Substitutions in a minibinder against a Nocardia 4'-phosphopantetheinyl transferase domain-containing protein

The target was a 4'-phosphopantetheinyl transferase domain-containing protein from Nocardia.

Target sequence: MIGGTALRRRIGSDEVELWWVRLTGAHSAEDRRVLSAGEFVRSTRFDTAEFTADFIRTRAALRRVLSAYTGSLPEDLVFATGRHGKPELADSATAFNLTHTHGLAVVAVAGSGSIGVDVESVDTDFDLDGLAPRVLTAREAARVGTDRRRFLHHWVAKESYLKWLGSGLTVSPDAIELRADPRGRAIIAAVDGELPTAYVQHFGLNSWHAGAFVGDHPEPRFTLRPAESVCVAANLRRRTSGVQA

Starting binder sequence: MFYAYARSDLRMIFKIFLYTFNKVPAEEFLKLLEKVKERYSDSKFFIDFFDILKELKEKSPEKSEELKELRRDYW

The predicted pose of the binder on its target:
């Protein structure tokens, strides 16, 4: 680390930082300016102005958050994709994962390794009977019964695991199972024993969303902050301020 | 591109169909799709979404631009 803390945000090997964005209202011109050309093109493909604004705000927040850890300008960040399409930073070991649903996005950051994060709204009425057989094992279905909140608890854990694994759509949620280890810690393990075991941490941002995180550390320390509070490299944040008294 | 910021129920339903897209025969997939579609039959938005899934399954669509975008949005 050169020049101390002002240039790069530090994150320890046992730390995970979760950055949340409320997706309400319009995006700003400043948000648009930090997107890549490809992201701008993507923004033109959404069906509604609301989804367009949500996308732009989400991508801008992602870039600003990651800028704090890498020291690069938000607009200069380069994303690559893994074998199954998982986005990663091209030039940094900083690990991240993005999740979003109606009204909310979350960026998870760890210093290295692989991570997955997922959130879903708990107030949505959904077809539990239709979905559960395609997601849950028999043991999980017995625990969940007809409780939609318990279903979502399993769903976000499994989605976070699959994102951590980086497998994309090639591994189904019913191939893995949410369990407890001997100390009562939440884990996901393969039904048939071929996939790795990982620790799961559930989190709550508010009473309206369920969330989960999977990473390499069994008991990470979490920090949960609004994404707009992240500190971008000082010399670049003030580029457009002009007038002085 | 549409479902990424939709309600959780729509997002979950779509992801589950994507997970199963290549695992089940078209006949079984379309039966399950129609059963779920009945629950949401009063939503034009949702019906349009299911029609996209149906078309993709019927056309053997591994290279369609719509499927590529949906897979990217999974992440």
């Amino acid at each position: 680390m050169i020049g101390g803390t002002a240039l790069r945000r530090r994150i320890g090997s046992d730390e995970v930082e979760l950055w949340w964005v409320r997706l309400t209202g319009a995006h700003s011109a400043e948000d648009r300016r930090v997107l890549s050309a490809g992201e701008f093109v993507r923004s033109t493909r959404f069906d509604t102005a609301e989804f367009t604004a949500d996308f732009i705000r989400t991508r801008a927040a992602l870039r600003r958050v990651l800028s704090a850890y890498t020291g690069s300008l938000p607009e200069d960040l380069v994303f690559a994709t893994g074998r199954h399409g998982k986005p990663e930073l091209a030039d940094s070991a900083t690990a991240f994962n993005l999740t979003h649903t109606h009204g909310l996005a979350v960026v998870a950051v760890a210093g290295s390794g692989s991570i997955g994060v997922d959130v879903e709204s708990v107030d949505t009425d959904f077809d539990l009977d239709g979905l559960a057989p395609r997601v849950l094992t028999a043991r999980e279905a017995a625990r969940v019964g007809t409780d939609r909140r318990r279903f979502l608890h399993h769903w976000v854990a499994k989605e976070s695991y699959l994102k951590w694994l980086g497998s994309g759509l090639t591994v189904s949620p019913d191939a893995i199972e949410l369990r407890a280890d001997p100390r009562g810690r939440a884990i996901i393990a393969a039904v048939d024993g071929e996939l790795p075991t990982a620790y799961v941490q559930h989190f709550g941002l508010n009473s309206w969303h369920a969330g989960a995180f999977v990473g390499d550390h069994p008991e990470p320390r979490f920090t949960l902050r609004p994404a707009e509070s992240v500190c971008v490299a000082a010399n670049l944040r003030r580029r457009t301020s002009g007038v002085q008294a | 591109m549409f479902y990424a910021y939709a309600r959780s129920d729509l997002r979950m339903i779509f992801k589950i169909f994507l997970y199963t897209f290549n695992k089940v025969p078209a006949e079984e997939f379309l039966k399950l799709l129609e059963k779920v579609k009945e629950r949401y039959s009063d939503s034009k938005f949702f019906i349009d979404f299911f029609d996209i899934l149906k078309e993709l399954k019927e056309k053997s669509p591994e290279k369609s631009e719509e499927l590529k975008e949906l897979r990217r949005d999974y992440w």

All structures and changes in binding described here were computed, not measured.

1. Relative to the running best, initially the starting binder, A4T/R11H/L18F/F45W gave a poorer predicted binder. In the binder's first helix, R11 had formed a salt bridge with target E120 and hydrogen bonds to H100 and T101, whereas the shorter, largely neutral histidine only grazed H100. Binder T4 lost a backbone hydrogen bond to target H100, and W45 no longer lay against target F51. The lost salt bridge plausibly contributed, although no substitution was isolated.

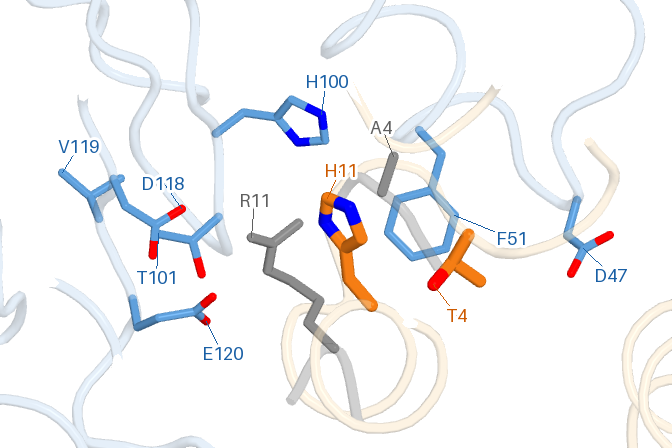
R11H and A4T near target F51, H100, T101 and E120, with old side chains in gray, new ones in orange and target residues in blue. Only one of the repeated predictions is pictured each time, with dashes for its possible hydrogen bonds; the description keeps to bonds found in a majority of the models.

2. The binder with S8G/M12D/F17M/T20E was predicted to underperform the running best by a wide margin, and no reliable complex emerged. All four positions lay in the first helix. M12 had nestled among target F126, L131, L152 and W155, a hydrophobic site where a carboxylate would probably be costly. Glycine at binder position 8 also removed the hydroxyl that bonded to target T101 and E120.

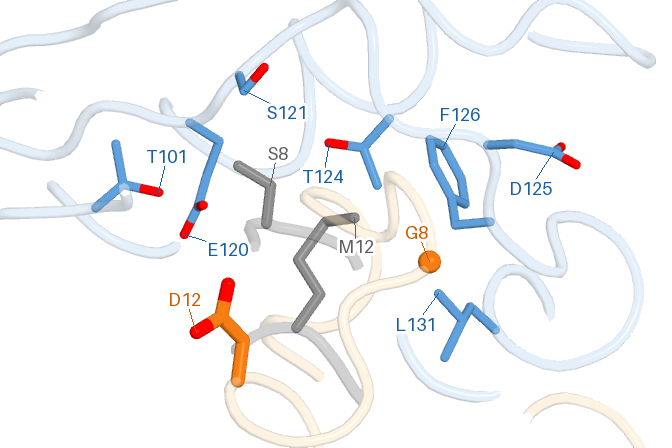
M12D and S8G laid onto the earlier design's pose, near target T101, E120, F126 and L131.

3. With Y19T/Y40L, predicted binding became far worse, and the mutant could not be placed with confidence. Binder Y19 had hydrogen-bonded to target E159 while resting against L162, L169 and P173, and threonine was probably too short for either role. Binder Y40, in a loop, had only brushed the target, making position 19 the likelier cause.

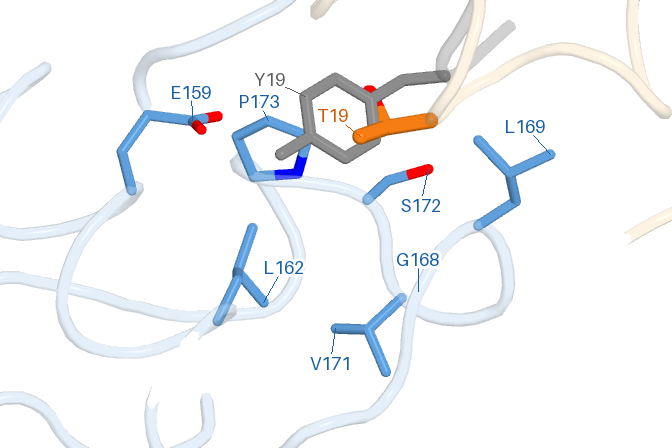
Y19T near target E159, L162, L169 and P173.

4. Checked in silico, I16M/W75K appeared to leave binding unchanged. Binder M16 kept the hydrophobic contacts of isoleucine with target L131, V135 and W155 and added F126 and F151. At the binder's C terminus, lysine gave up nearly all the contacts of tryptophan with target H84 to P87, K163, G166 and G168. Either that extensive patch contributed little or methionine compensated for it. Neither substitution was retained.

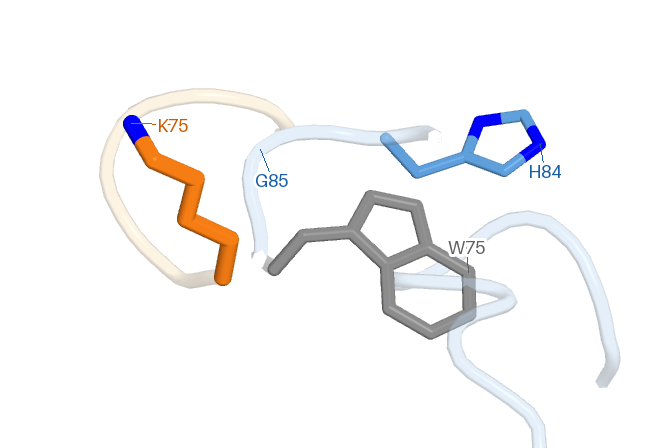
W75K near target H84 and G85, with the old binder laid onto the new pose.

5. Relative to the running best, L18Y/Y40D weakened predicted binding. Binder Y18 touched target L169 just as leucine had, so the larger ring found no new partner. Binder D40 lost the light contact of tyrosine with target D125 to D127, and its negative charge may have been unwelcome near those aspartates. The mutant also lost the hydrogen bond from binder S8 to target E120.

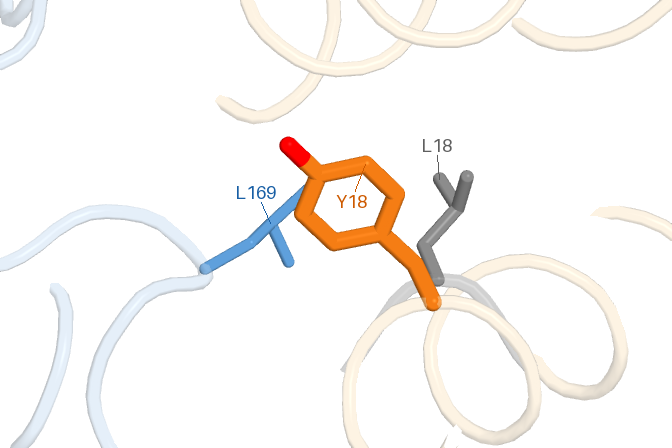
L18Y beside target L169.

6. The mutant Y5F/S8A/L18I/D73N was predicted to fall short of the running best. Binder F5 stayed among target F46, F55 and H100, and I18 stayed against target L169. The clearer losses were polar: binder A8 could not reproduce the serine's hydrogen bonds to target T101, E120 and S121, and binder N73 lost the salt bridge to target R42. Either loss might have contributed.

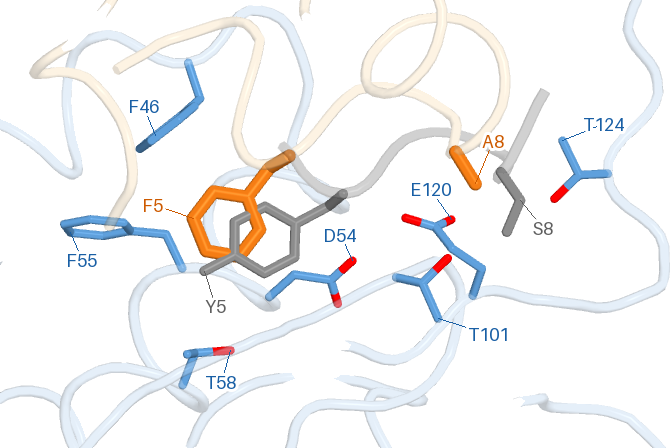
Y5F and S8A near target F46, F55, T101 and E120.

7. As for R11K/Y40F, predicted binding stayed about where it was, and the running best stood. Binder K11 preserved the salt bridge to target E120, added one to D118, and hydrogen-bonded to T99 and the backbone of H100 and V119. A long cationic side chain thus seemed to suit this acidic site in a way that histidine had not. Binder F40 remained marginal, just reaching target D125.

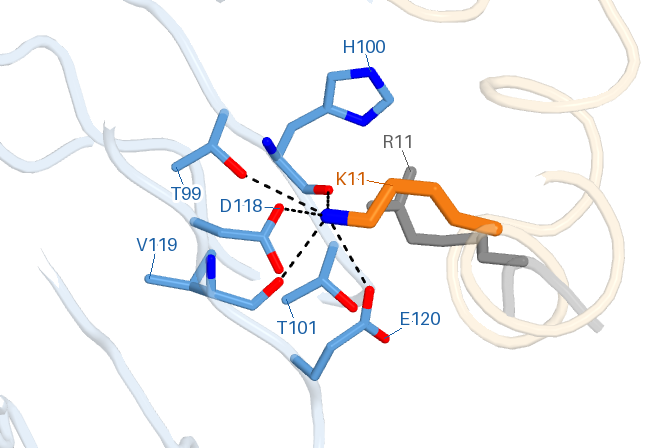
R11K near target T99, H100, D118 and E120.

8. Evaluated computationally, F17D/R72D looked like a large step down in binding, with no dependable binding mode. The earlier contacts did not explain this: binder F17 had no consistent partner on the target, and replacing binder R72 should have relieved repulsion from target R42 and R45. Aspartate in place of a hydrophobic residue may instead have destabilized the binder's first helix.

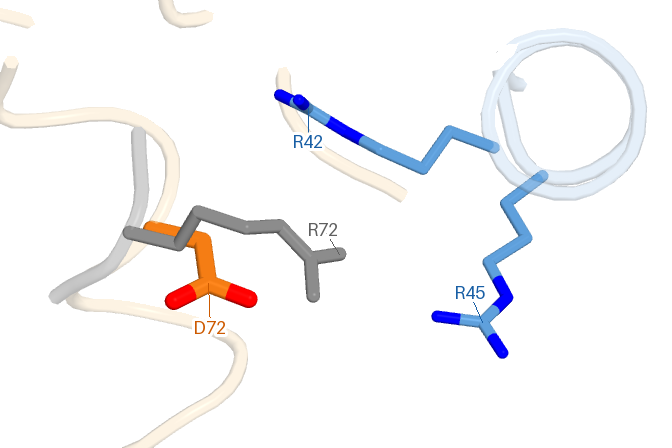
R72D near target R42 and R45.

9. Relative to the running best, A6S/E69D produced an equivalent predicted binder and was not kept. In the binder's N-terminal loop, S6 gained a hydrogen bond to target D54 and a backbone bond to H102, where alanine had made only glancing contact. In the fourth helix, the shorter D69 lost the salt bridge to target R45. These effects may have cancelled, or both may have been minor.

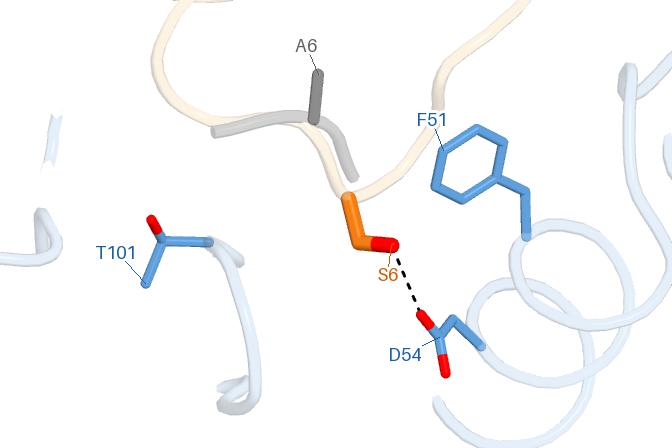
A6S near target F51, D54 and T101.

10. The binder with S8R/I16K/R39Y/R71K was predicted to bind far less well than the running best, and its placement was uncertain. Binder position 16 now presented a charge to hydrophobic target L131, V135 and W155, beside the cationic R134. Arginine was probably bulky for the site of binder S8, and binder Y39 could not keep the salt bridge to target D125. Any of these could have been damaging.

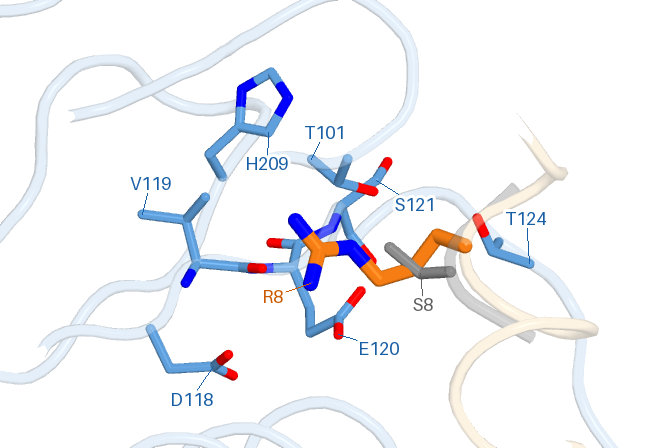
S8R laid onto the earlier design's pose, near target T101, E120, S121 and T124.

11. With R7D/D9R, predicted binding improved, and this mutant became the running best. Near the start of the first helix, binder D9 had lain against target T124 and F126, in a loop rich in aspartate. Binder R9 formed salt bridges with target D123 and D125 and a hydrogen bond to the D125 backbone. Since binder D7 brought a like charge near target D123, the reversal at position 9 seemed the likelier benefit, although the two were not separated.

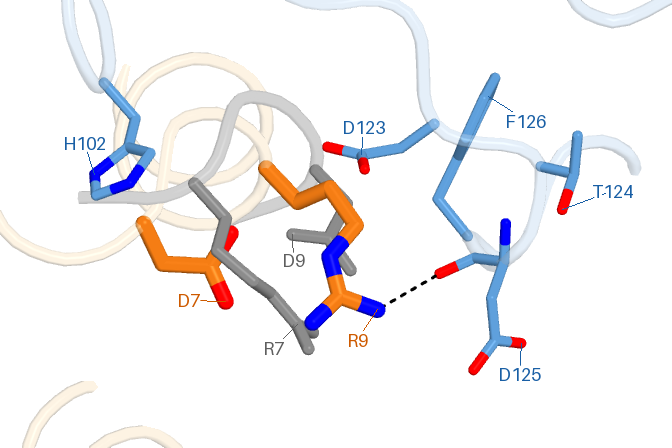
D9R and R7D near target H102, D123, D125 and F126.

12. In silico, A6I/R39H appeared to make little difference to binding and was set aside. Binder I6 touched target F51 as alanine had. In the second helix, binder H39 exchanged the salt bridge with target D125 for a hydrogen bond, stayed against F126 and D127, and avoided the repulsion between arginine and target R148. A positive charge therefore seemed dispensable here if the other contacts survived.

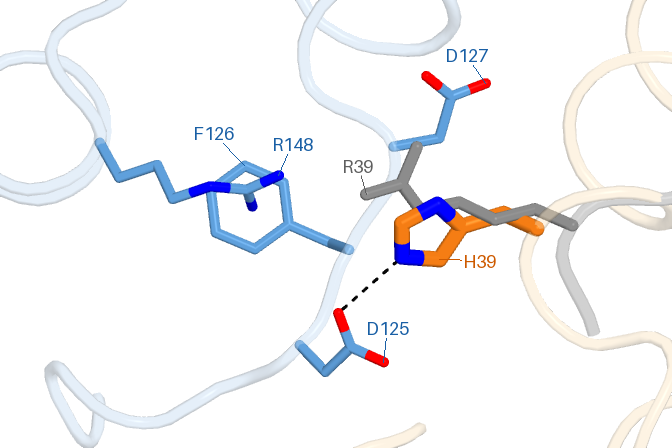
R39H near target D125, F126, D127 and R148.

13. Relative to the running best, Y5A/L18K/L32E/R39H gave a much poorer predicted binder, without a credible docked structure. Alanine removed the binder ring that had lain among target F46, F55 and H100. Charges replaced binder L18, which had touched target L169, and binder L32, which had touched target G130 and R134. Because R39H had just been tolerated, these hydrophobic losses were the more probable cause.

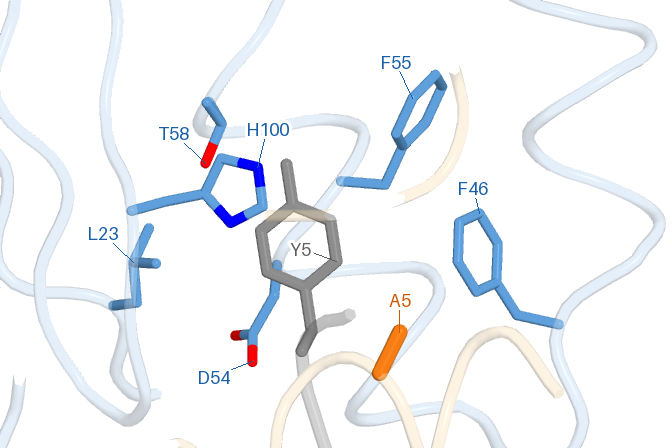
Y5A laid onto the earlier design's pose, near target F46, D54, F55 and H100.

14. The binder with K23R/R71H was predicted to outbind the running best and replaced it. At the end of the first helix, binder R23 gave up the lysine's bonds to target S172 and D174 but hydrogen-bonded to the backbone of L169 and T170. In the fourth helix, binder H71 lay against target G168 as well as L169. A closer fit to this target loop may have been responsible, though neither substitution could be credited alone.

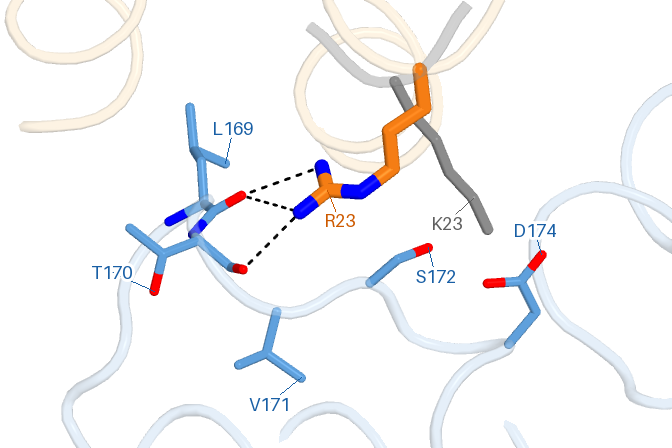
K23R near target L169, T170, S172 and D174.

15. In the case of Y5W/R9Q/L18I/R39K, predicted binding declined sharply. Binder W5 and I18 kept their predecessors' partners, and binder R9 had by now been only lightly engaged. Binder K39 retained the salt bridge to target D125 but lost contact with F126 and D127. Binder R11 also lost its salt bridges to target D118 and E120, suggesting that the first helix had shifted, perhaps to accommodate the bulkier tryptophan.

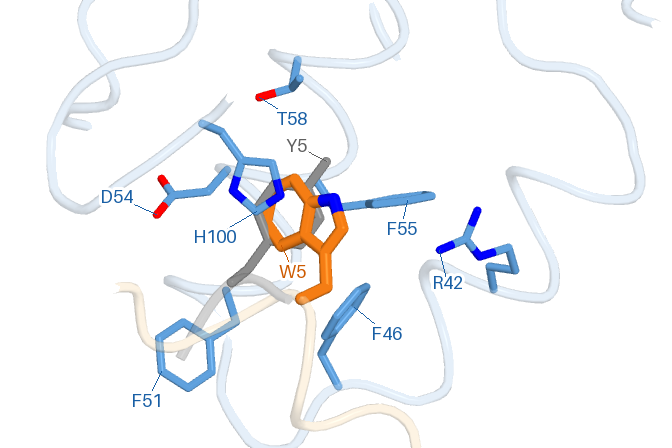
Y5W near target F46, D54, F55, T58 and H100.

16. When modelled, A4Q/I13Y/Y19Q/Y74D appeared to bind far more weakly than the running best. Binder Q19 touched only target L169, losing the hydrogen bond to E159 and the contacts with W155, L162 and P173. New hydrogen bonds from binder Y13 to target D127 and from binder D74 to target K163 evidently did not compensate. Together with the Y19T mutant, this pointed to a need for tyrosine at position 19, though neither mutant isolated it.

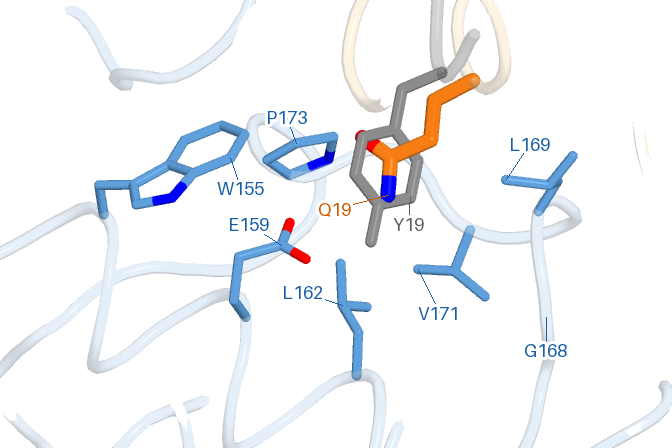
Y19Q near target W155, E159, L162, L169 and P173.

17. Relative to the running best, R11K/F17L left predicted binding essentially the same and was not carried forward. Binder K11 reproduced the arginine's salt bridges to target D118 and E120 and its hydrogen bonds to the H100 and V119 backbone. Binder L17 lost only a faint contact with target L131. Its tolerance, unlike the F17D mutant, was consistent with position 17 needing hydrophobic character more than a particular ring.

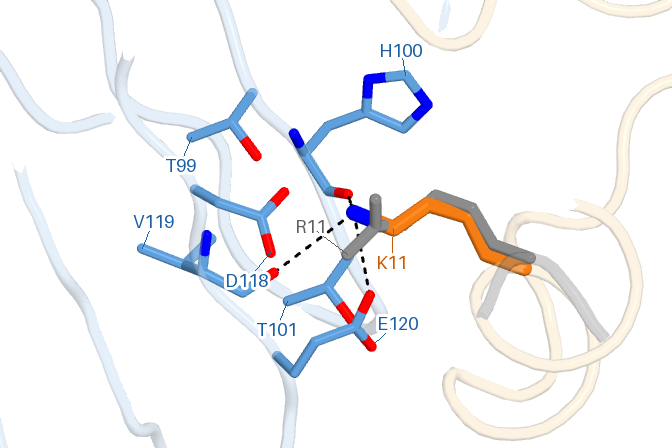
R11K near target H100, D118, V119 and E120.

18. The binder with Y3D/V24L/Y40H/R72K was predicted to surpass the running best and took its place. In the N-terminal loop, binder D3 formed a salt bridge with target R42 and touched F46, where tyrosine had lacked a consistent partner. The longer binder L24 settled against target R134. Binder H40 kept the hydrogen bond to the target D125 backbone and lay closer against that residue, while binder K72 stayed clear of the target. The gain may have been shared among these additions.

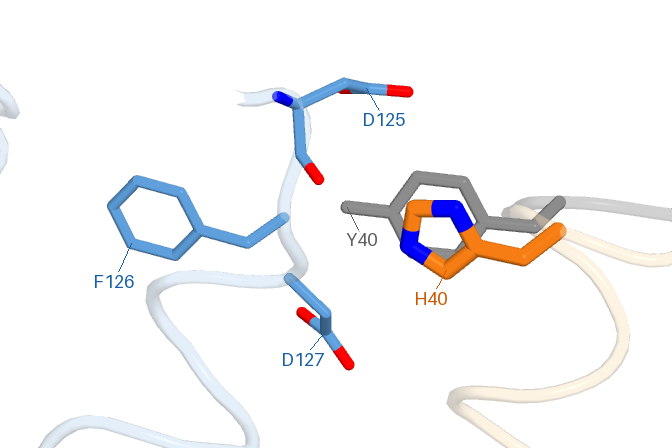
Y40H near target D125, F126 and D127.

The best design overall carried Y3D/R7D/D9R/K23R/V24L/Y40H/R71H/R72K. It was predicted to bind far better than the starting binder, and its interface was modelled with confidence.

Final binder sequence: MFDAYADSRLRMIFKIFLYTFNRLPAEEFLKLLEKVKERHSDSKFFIDFFDILKELKEKSPEKSEELKELHKDYW

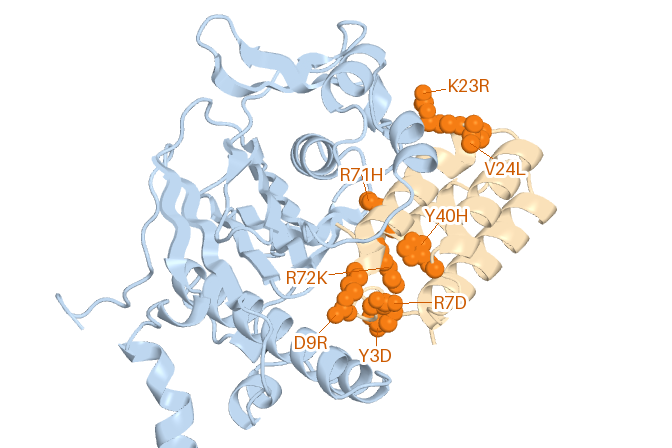
The whole final complex, with the target in pale blue, the binder in pale orange and side chains differing from the start as orange spheres.

The predictions favored an interface carried by the binder's first helix, although every position was judged from combined substitutions. Binder M12, I13 and I16 supplied hydrophobic side chains to the target surface formed by F126, L131, V135 and W155, with methionine apparently acceptable at 16. Tyrosine was favored at binder position 19, where it both covered target L162, L169 and P173 and bonded to E159, and at position 5, among target F46, F55 and H100. Leucine was best left at binder position 18, against target L169. Among polar positions, the models favored serine at 8, arginine or lysine at 11 near target H100, D118 and E120, and the original lysine at 15 opposite target E159.

Around this core, the predictions favored acidic binder residues at 3 and 73 facing target R42, arginine at 23 and histidine at 71 along the target's G168 to S172 loop, leucine at 24 and 32 against target R134, and arginine or histidine at 39 with histidine at 40 beside target D125. Arginine at binder position 9 accompanied a gain, but it ended against target H102, so its earlier salt bridges could not be considered essential. The predictions disfavored mutants that put charges at binder positions 12, 16, 17 or 18, shortened Y19, or replaced Y5 or S8.